User: The target is an HNH/ENDO VII family nuclease from Lachnospiraceae.

Target sequence: MCLAYQSGTSSELKVIGTYDNNNYFTRAVEFNAGSEGTGFTYKVYQRNDIDWNIVRTTGAKKGRGLTNAQAAEKYGLAPILNDGYVATLHHSQQRSVGPLFEASTRYHNISNAKKGPLHPYKGQLNPFNPMDSNTRGLFQKVDSIEYWKARGRDAMKGVQ

Starting minibinder: MSLFERLSLDELFEYLIINYPSEENAYVQEEFFSGKIKTKEELLEAMMKYNGEGFVDLKEIYEN

Computed backbone of the complex, before any changes:
């Protein structure tokens, strides 16, 4: 079986870059959640090491018993990664439009508010590209869910 | 083993983007994705170059 990262992803997740010299952050896509979301178009750095076929035994109750691909496609649930932690869409540059990374939540406890550089604008607008509470709410309720649904549809088609 | 020793280059990159977000990380990420950064030491150097010497908690990275 050839690697699927180069196959035609849906128009929902248009490939805009590949990074073959990296171990797992090897592809970037463009994504927009549609009219119900924030309206932002995101660049998302995708990882190539998601096992879309593992059957979930942890995380949200509605996803248990489904594969990562099924849970993402059906419910917009982020996959459980090989390290046992669920993925998240992470704003590493503190801009509302991203870029975003498919990051492991295994670092969640280390990224808490005690580290000043991690949260210089926690709960407040970033003066260079702010994301207010309504926009953050839409991102969480709509954009992230729609992203993982699109990712899951691609995974069901064999895209890594 | 320390985080530095346990994590691969890409794993350290992921750790840093989660734990040390900043606008200046745009420059670190450009160097990373262009292939200019080939070692974990070079990655930490880039983090400090663009964000400042004290930005990354090196004690955390090199110690438990």
């Amino acid at each position: 079986m050839c690697l699927a990262y180069q196959s035609g992803t849906s128009s929902e997740l248009k490939v805009i870059g590949t990074y073959d010299n990296n171990n797992y952050f090897t592809r970037a896509v463009e994504f927009n959640a549609g009219s119900e979301g924030t309206g932002f178009t995101y660049k998302v750095y995708q990882r190539n090491d998601i096992d879309w076929n593992i059957v979930r035994t942890t995380g949200a109750k509605k996803g248990r018993g489904l594969t990562n691909a099924q849970a993402a496609e059906k419910y917009g649930l982020a996959p459980i990664l090989n390290d046992g932690y669920v993925a998240t869409l992470h704003h590493s540059q503190q801009r509302s439009v991203g870029p975003l990374f498919e990051a492991s939540t295994r670092y969640h406890n280390i990224s808490n508010a005690k580290k000043g550089p991690l949260h210089p604008y926690k709960g407040q607008l970033n003066p260079f590209n702010p994301m207010d509470s309504n926009t953050r709410g839409l991102f969480q309720k709509v954009d992230s869910i729609e992203y993982w649904k699109a990712r899951g549809r691609d995974a069901m088609k064999g895209v890594q | 083993m320390s985080l530095f020793e346990r994590l691969s280059l890409d794993e350290l990159f992921e750790y840093l983007i989660i734990n040390y977000p900043s606008e200046e990380n745009a420059y670190v990420q450009e160097e990373f994705f262009s292939g200019k950064i080939k070692t974990k030491e070079e990655l930490l150097e880039a983090m400090m170059k663009y964000n400042g010497e004290g930005f990354v908690d090196l004690k955390e990275i090199y110690e438990n």

All structures and outcomes here are computed by comparing predicted interfaces, not measured.

What is the expected affinity change for the E23P variant?

Model: None to speak of is predicted. Binder residue 23, in helix 2, only grazes target Gln93 as glutamate, and Gln93 and Arg95 as proline. Elsewhere, a hydrogen bond to target Asn21 appears while contacts with Tyr24 and Ser92 drop away. The starting design remains the incumbent.

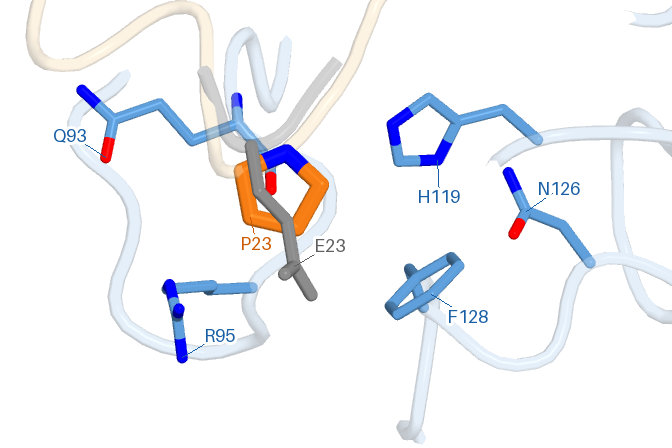
E23P near target Gln93 and Arg95, with the old side chain gray, the new one orange and target residues blue. These views use one predicted model apiece and draw its polar contacts as dashes; the text counts only contacts that most of the models share.

User: Is the F33L variant worse at binding than the incumbent?

Model: Yes, it is predicted to be worse. Binder Phe33, in helix 2, nestles among target Tyr19, Asn22, Phe25, Tyr45 and Phe101. Leucine yields no reliable placement, perhaps because this aromatic patch favors a flat ring.

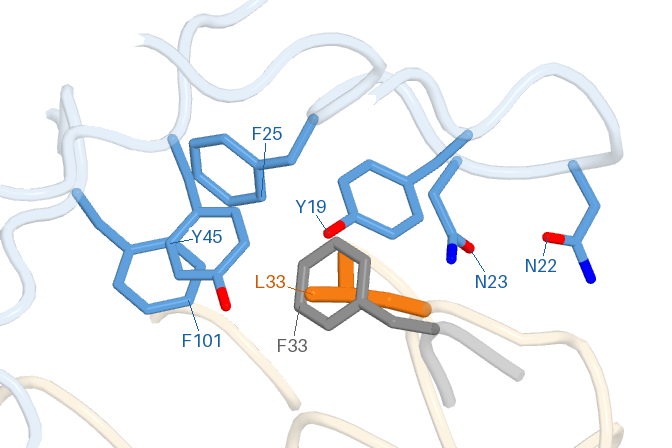
F33L among target Tyr19, Phe25, Tyr45 and Phe101.

User: Say what E11R+E14R+I18L does to the interaction.

Model: It loosens the predicted interaction greatly, leaving the docking uncertain. In the incumbent's helix 1, Glu11 touches target Tyr24, Glu14 forms a salt bridge with Arg47, and Ile18 rests on His90, Ala103 and Tyr107. Charge reversal beside Arg47 is a suspect, but the replacements come together.

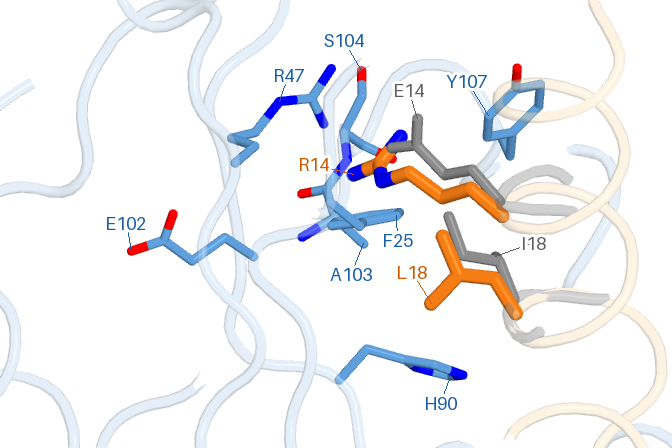
E14R and I18L overlaid on the earlier pose, near target Arg47, His90 and Tyr107.

User: If E14R alone were made, would you call the result a stronger or weaker binder?

Model: Much weaker, by prediction, with no dependable pose. Besides pairing with target Arg47, the binder's Glu14 hydrogen-bonds to Tyr24 and the Ser104 backbone. Arginine probably disrupts this network and repels Arg47. This replacement suffices for a large loss.

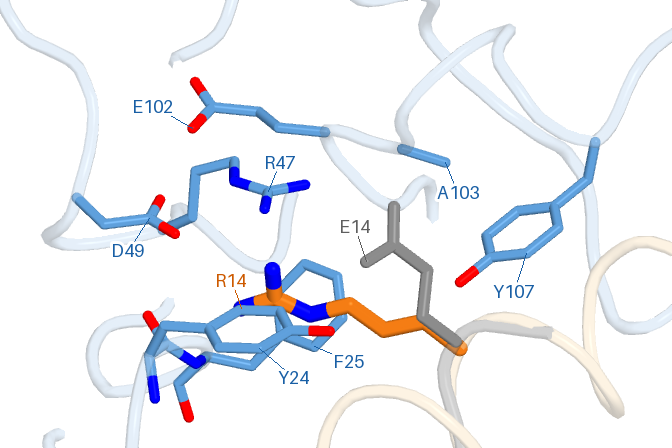
E14R overlaid on the earlier pose, near target Tyr24 and Arg47.

User: What affinity change is expected for I17L?

Model: A predicted decrease. Binder Ile17, in helix 1, lies against target Ser92 and Phe101, and its backbone hydrogen-bonds to His90. The variant cannot be placed with confidence. Leucine is the same size, so branching shape may matter.

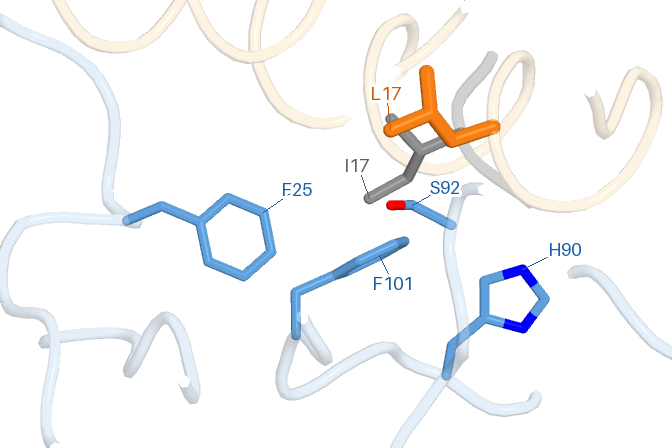
I17L beside target His90, Ser92 and Phe101.

User: Does I18E+A26E+E60A bind worse than the incumbent?

Model: Yes, it is modelled as worse, and its position is unresolved. Binder Ala26 only skims target Gln93, and Glu60 has no stable contact. Putting a charge where Ile18 meets target His90, Ala103 and Tyr107 is a plausible cause, though not isolated.

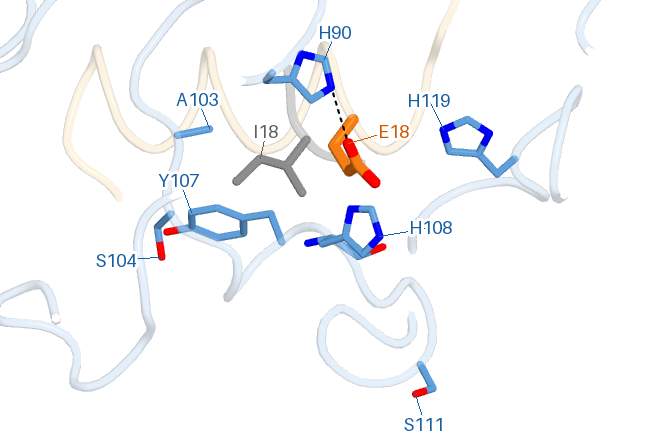
I18E near target His90, Ala103 and Tyr107.

User: What does I18M+N19I+F33T do to the interaction?

Model: It loosens it in the prediction, with no clear docking. Binder position 18 stays hydrophobic, Asn19 beside target Ser111 turns nonpolar, and Phe33 loses its ring. Threonine may underfill the target's aromatic patch, but the effects cannot be separated.

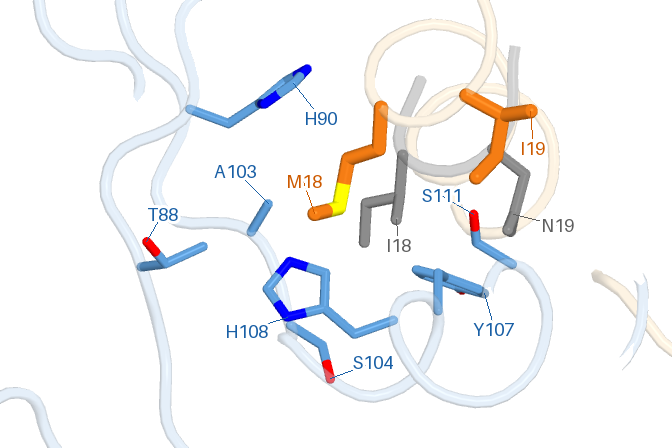
I18M and N19I near target His90, Tyr107 and Ser111.

User: Would Q29R+F33Y+S34T make a stronger or weaker binder?

Model: A far weaker one is predicted, without a trustworthy pose. Binder Gln29, in helix 2, hydrogen-bonds to target Ser92 and Gln93 and leans on Phe101, while Ser34 hardly reaches Asn21. A longer, charged arginine or an added hydroxyl at 33 could each fit poorly.

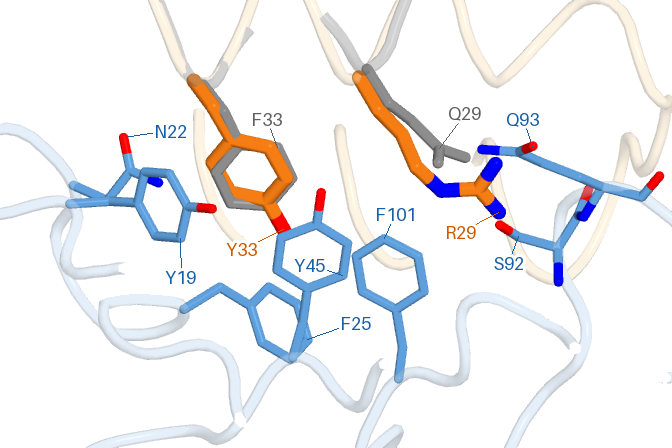
F33Y and Q29R overlaid on the earlier pose, near target Tyr45, Ser92 and Phe101.

User: What is the expected affinity change for F33Y alone?

Model: A predicted decrease, smaller than with its two companions, and again the placement is uncertain. With leucine also losing, the patch around target Phe25, Tyr45 and Phe101 seems to prefer a ring without a polar tip.

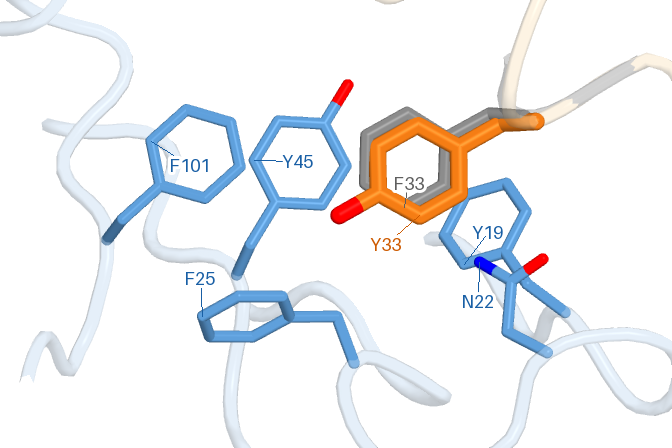
F33Y overlaid on the earlier pose, among target Phe25, Tyr45 and Phe101.

User: Is the F55Y variant worse at binding than the incumbent?

Model: No, it is predicted to be equivalent. Neither side chain at this binder loop position touches the target consistently, which may explain the indifference. The starting design stays.

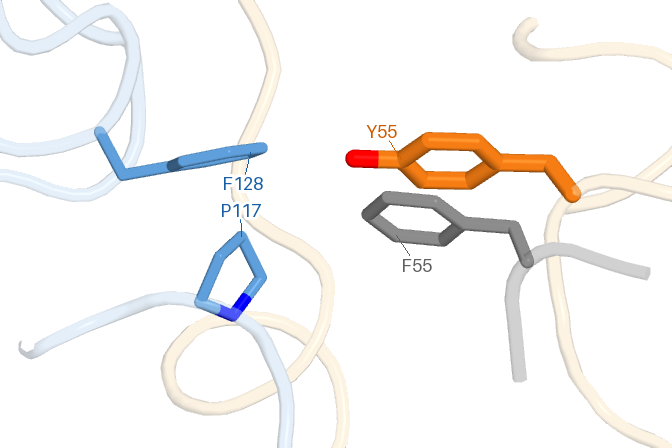
F55Y with target Pro117 and Phe128.

User: Say what F13L does to the interaction.

Model: It tightens the predicted interaction greatly and becomes the incumbent. Binder Phe13, in helix 1, presses on target Phe25 and Phe101, whereas leucine only brushes them. Binder Ser8 and Leu9 gain hydrogen bonds to target Asn23, and Asp10 reaches Asn22, although contacts with Ser92 and Ala103 are lost. The smaller side chain may let the start of the helix settle closer.

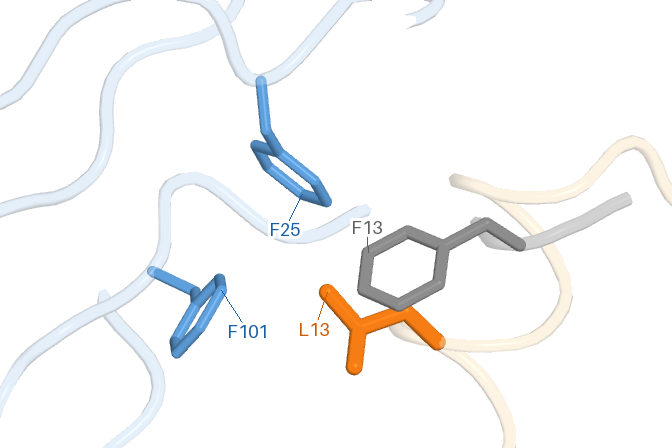
F13L beside target Phe25 and Phe101.

User: If I18M+E23P+E53K were made, would the result be stronger or weaker?

Model: Much stronger, by prediction, so it is the new incumbent. Binder Met18 keeps isoleucine's contacts with target His90 and Tyr107 and adds Ala103 and His108, plausibly through its flexible reach. Pro23 rests on target Phe128, where glutamate merely skimmed Gln93 and Gln94. Binder loop position 53 stays out of steady contact. Binder Ile17, Ser22 and Asn25 also pick up contacts with target Ser92. This variant alone cannot apportion the credit.

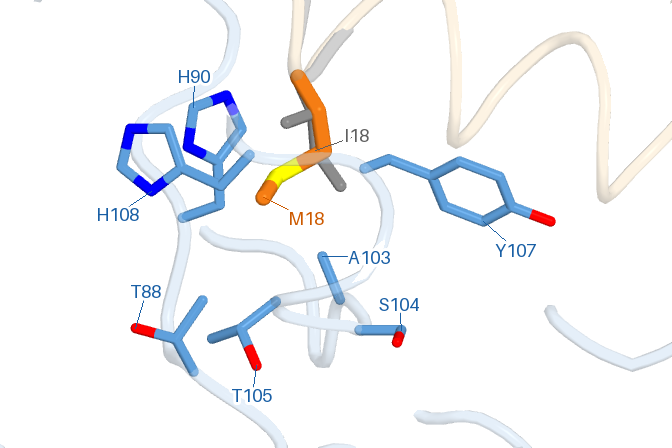
I18M near target His90, Ala103, Tyr107 and His108, with the old binder overlaid on the new pose.

User: What affinity change is expected for E11K+M18S+P21D?

Model: A large predicted decrease, with the binder docked differently. Its Lys11 loses glutamate's contact with target Tyr24, and Ser18 leaves methionine's site, only grazing Gln93. Loop residue 21 trades Gln94 for a salt bridge to Lys43, a hydrogen bond to Tyr45 and contact with Pro99. These apparently do not compensate for the original arrangement.

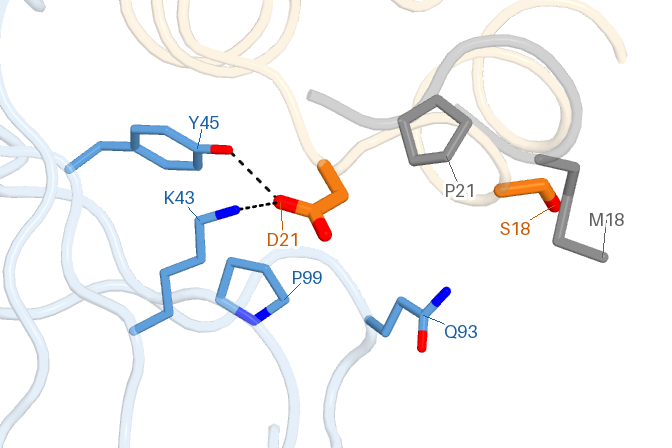
P21D and M18S near target Lys43, Tyr45 and Gln93, with the old binder overlaid on the new pose.

User: Does P23E bind worse than the incumbent?

Model: Yes, far worse in the prediction. Glutamate hydrogen-bonds to target Asn126 but gives up proline's contact with Phe128, and binder Asn25 loses its bond to the target's Ser92 backbone. Proline made little difference in the starting design, so its value seems to depend on context, perhaps on reaching Phe128.

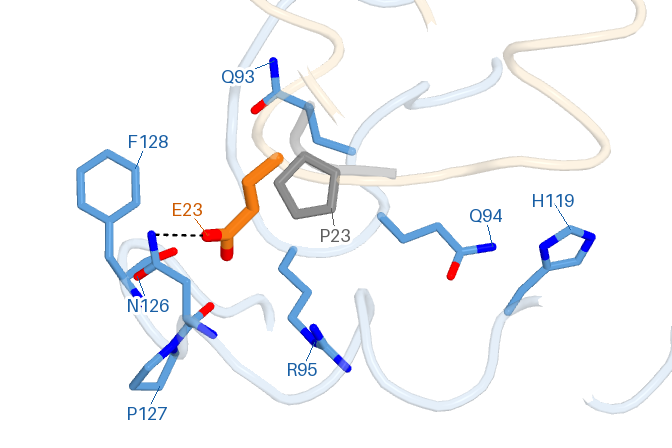
P23E near target Asn126 and Phe128.

User: What does E11M+N19D+K53A do to the interaction?

Model: It loosens the modelled interaction greatly. Binder Met11 retains the contacts with target Tyr24, and position 53 still has no steady partner. Asp19 exchanges asparagine's hydrogen bond to the target's Tyr107 backbone for bonds to Ser111 and His119 and a salt bridge with Lys115. Binder Phe55 also reaches target Pro120. The contacts do not explain the loss.

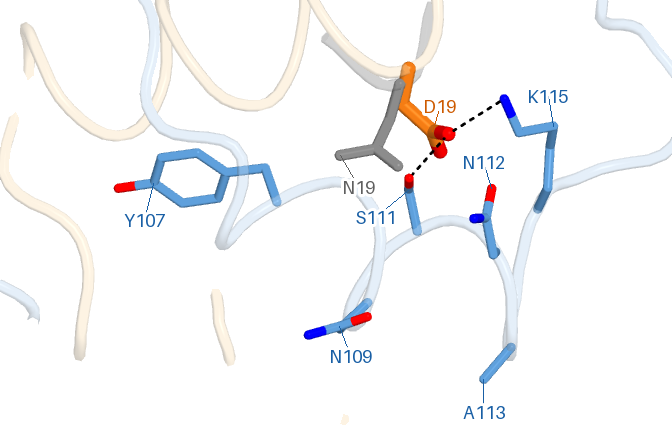
N19D near target Tyr107, Ser111 and Lys115.

User: Would L13T+Y15M+F32S give a stronger or weaker binder?

Model: Much weaker is the prediction, with no settled pose. In the incumbent, Leu13 lies on target Phe101, Tyr15 lies on Tyr107, and Phe32 just reaches Asn22. Losing hydrophobic surface could harm the interface or the binder's fold, but no replacement is isolated.

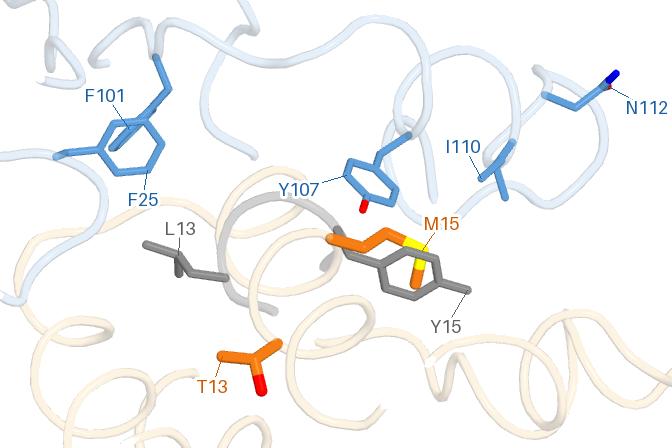
Y15M and L13T near target Phe25, Phe101 and Tyr107.

User: Which design is best overall?

Model: The one carrying F13L+I18M+E23P+E53K. It is predicted to bind far better than the start, with a confidently modelled interface.

Final sequence: MSLFERLSLDELLEYLIMNYPSPENAYVQEEFFSGKIKTKEELLEAMMKYNGKGFVDLKEIYEN

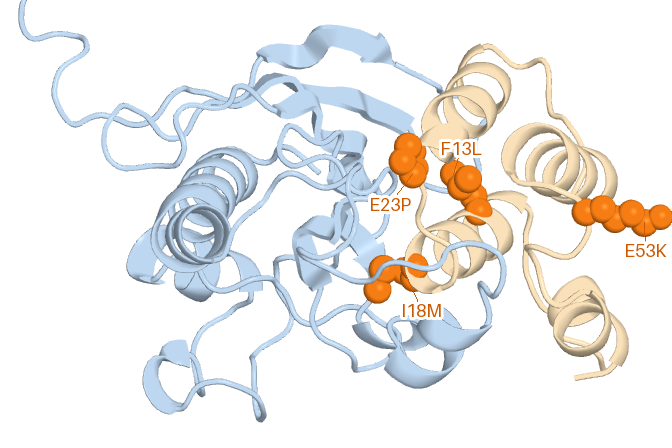
The final complex, with the target pale blue, the binder pale orange and side chains differing from the start as orange spheres.

User: What does this target want from a binder?

Model: The predictions favor glutamate at binder position 14, facing target Arg47, and hydrophobic side chains of particular shapes: leucine at 13 and isoleucine at 17 against Phe101, and phenylalanine at 33 in the aromatic patch. Proline at 23 is favored in the final context, where it meets Phe128. Methionine at 18 fits between target His90 and Tyr107, though its own contribution is not isolated.

Hydrogen bonds complete the modelled interface, from binder residues 8 to 11 to the target's Asn23–Phe25 loop, and from Ser22, Asn25 and Gln29 to target Ser92.

The predictions argue against arginine at 14, leucine at 17, leucine or tyrosine at 33, and returning to phenylalanine at 13 or glutamate at 23. Polar residues at 18 look unpromising, though they appear only in combinations, and a new salt bridge is no guarantee of better predicted binding.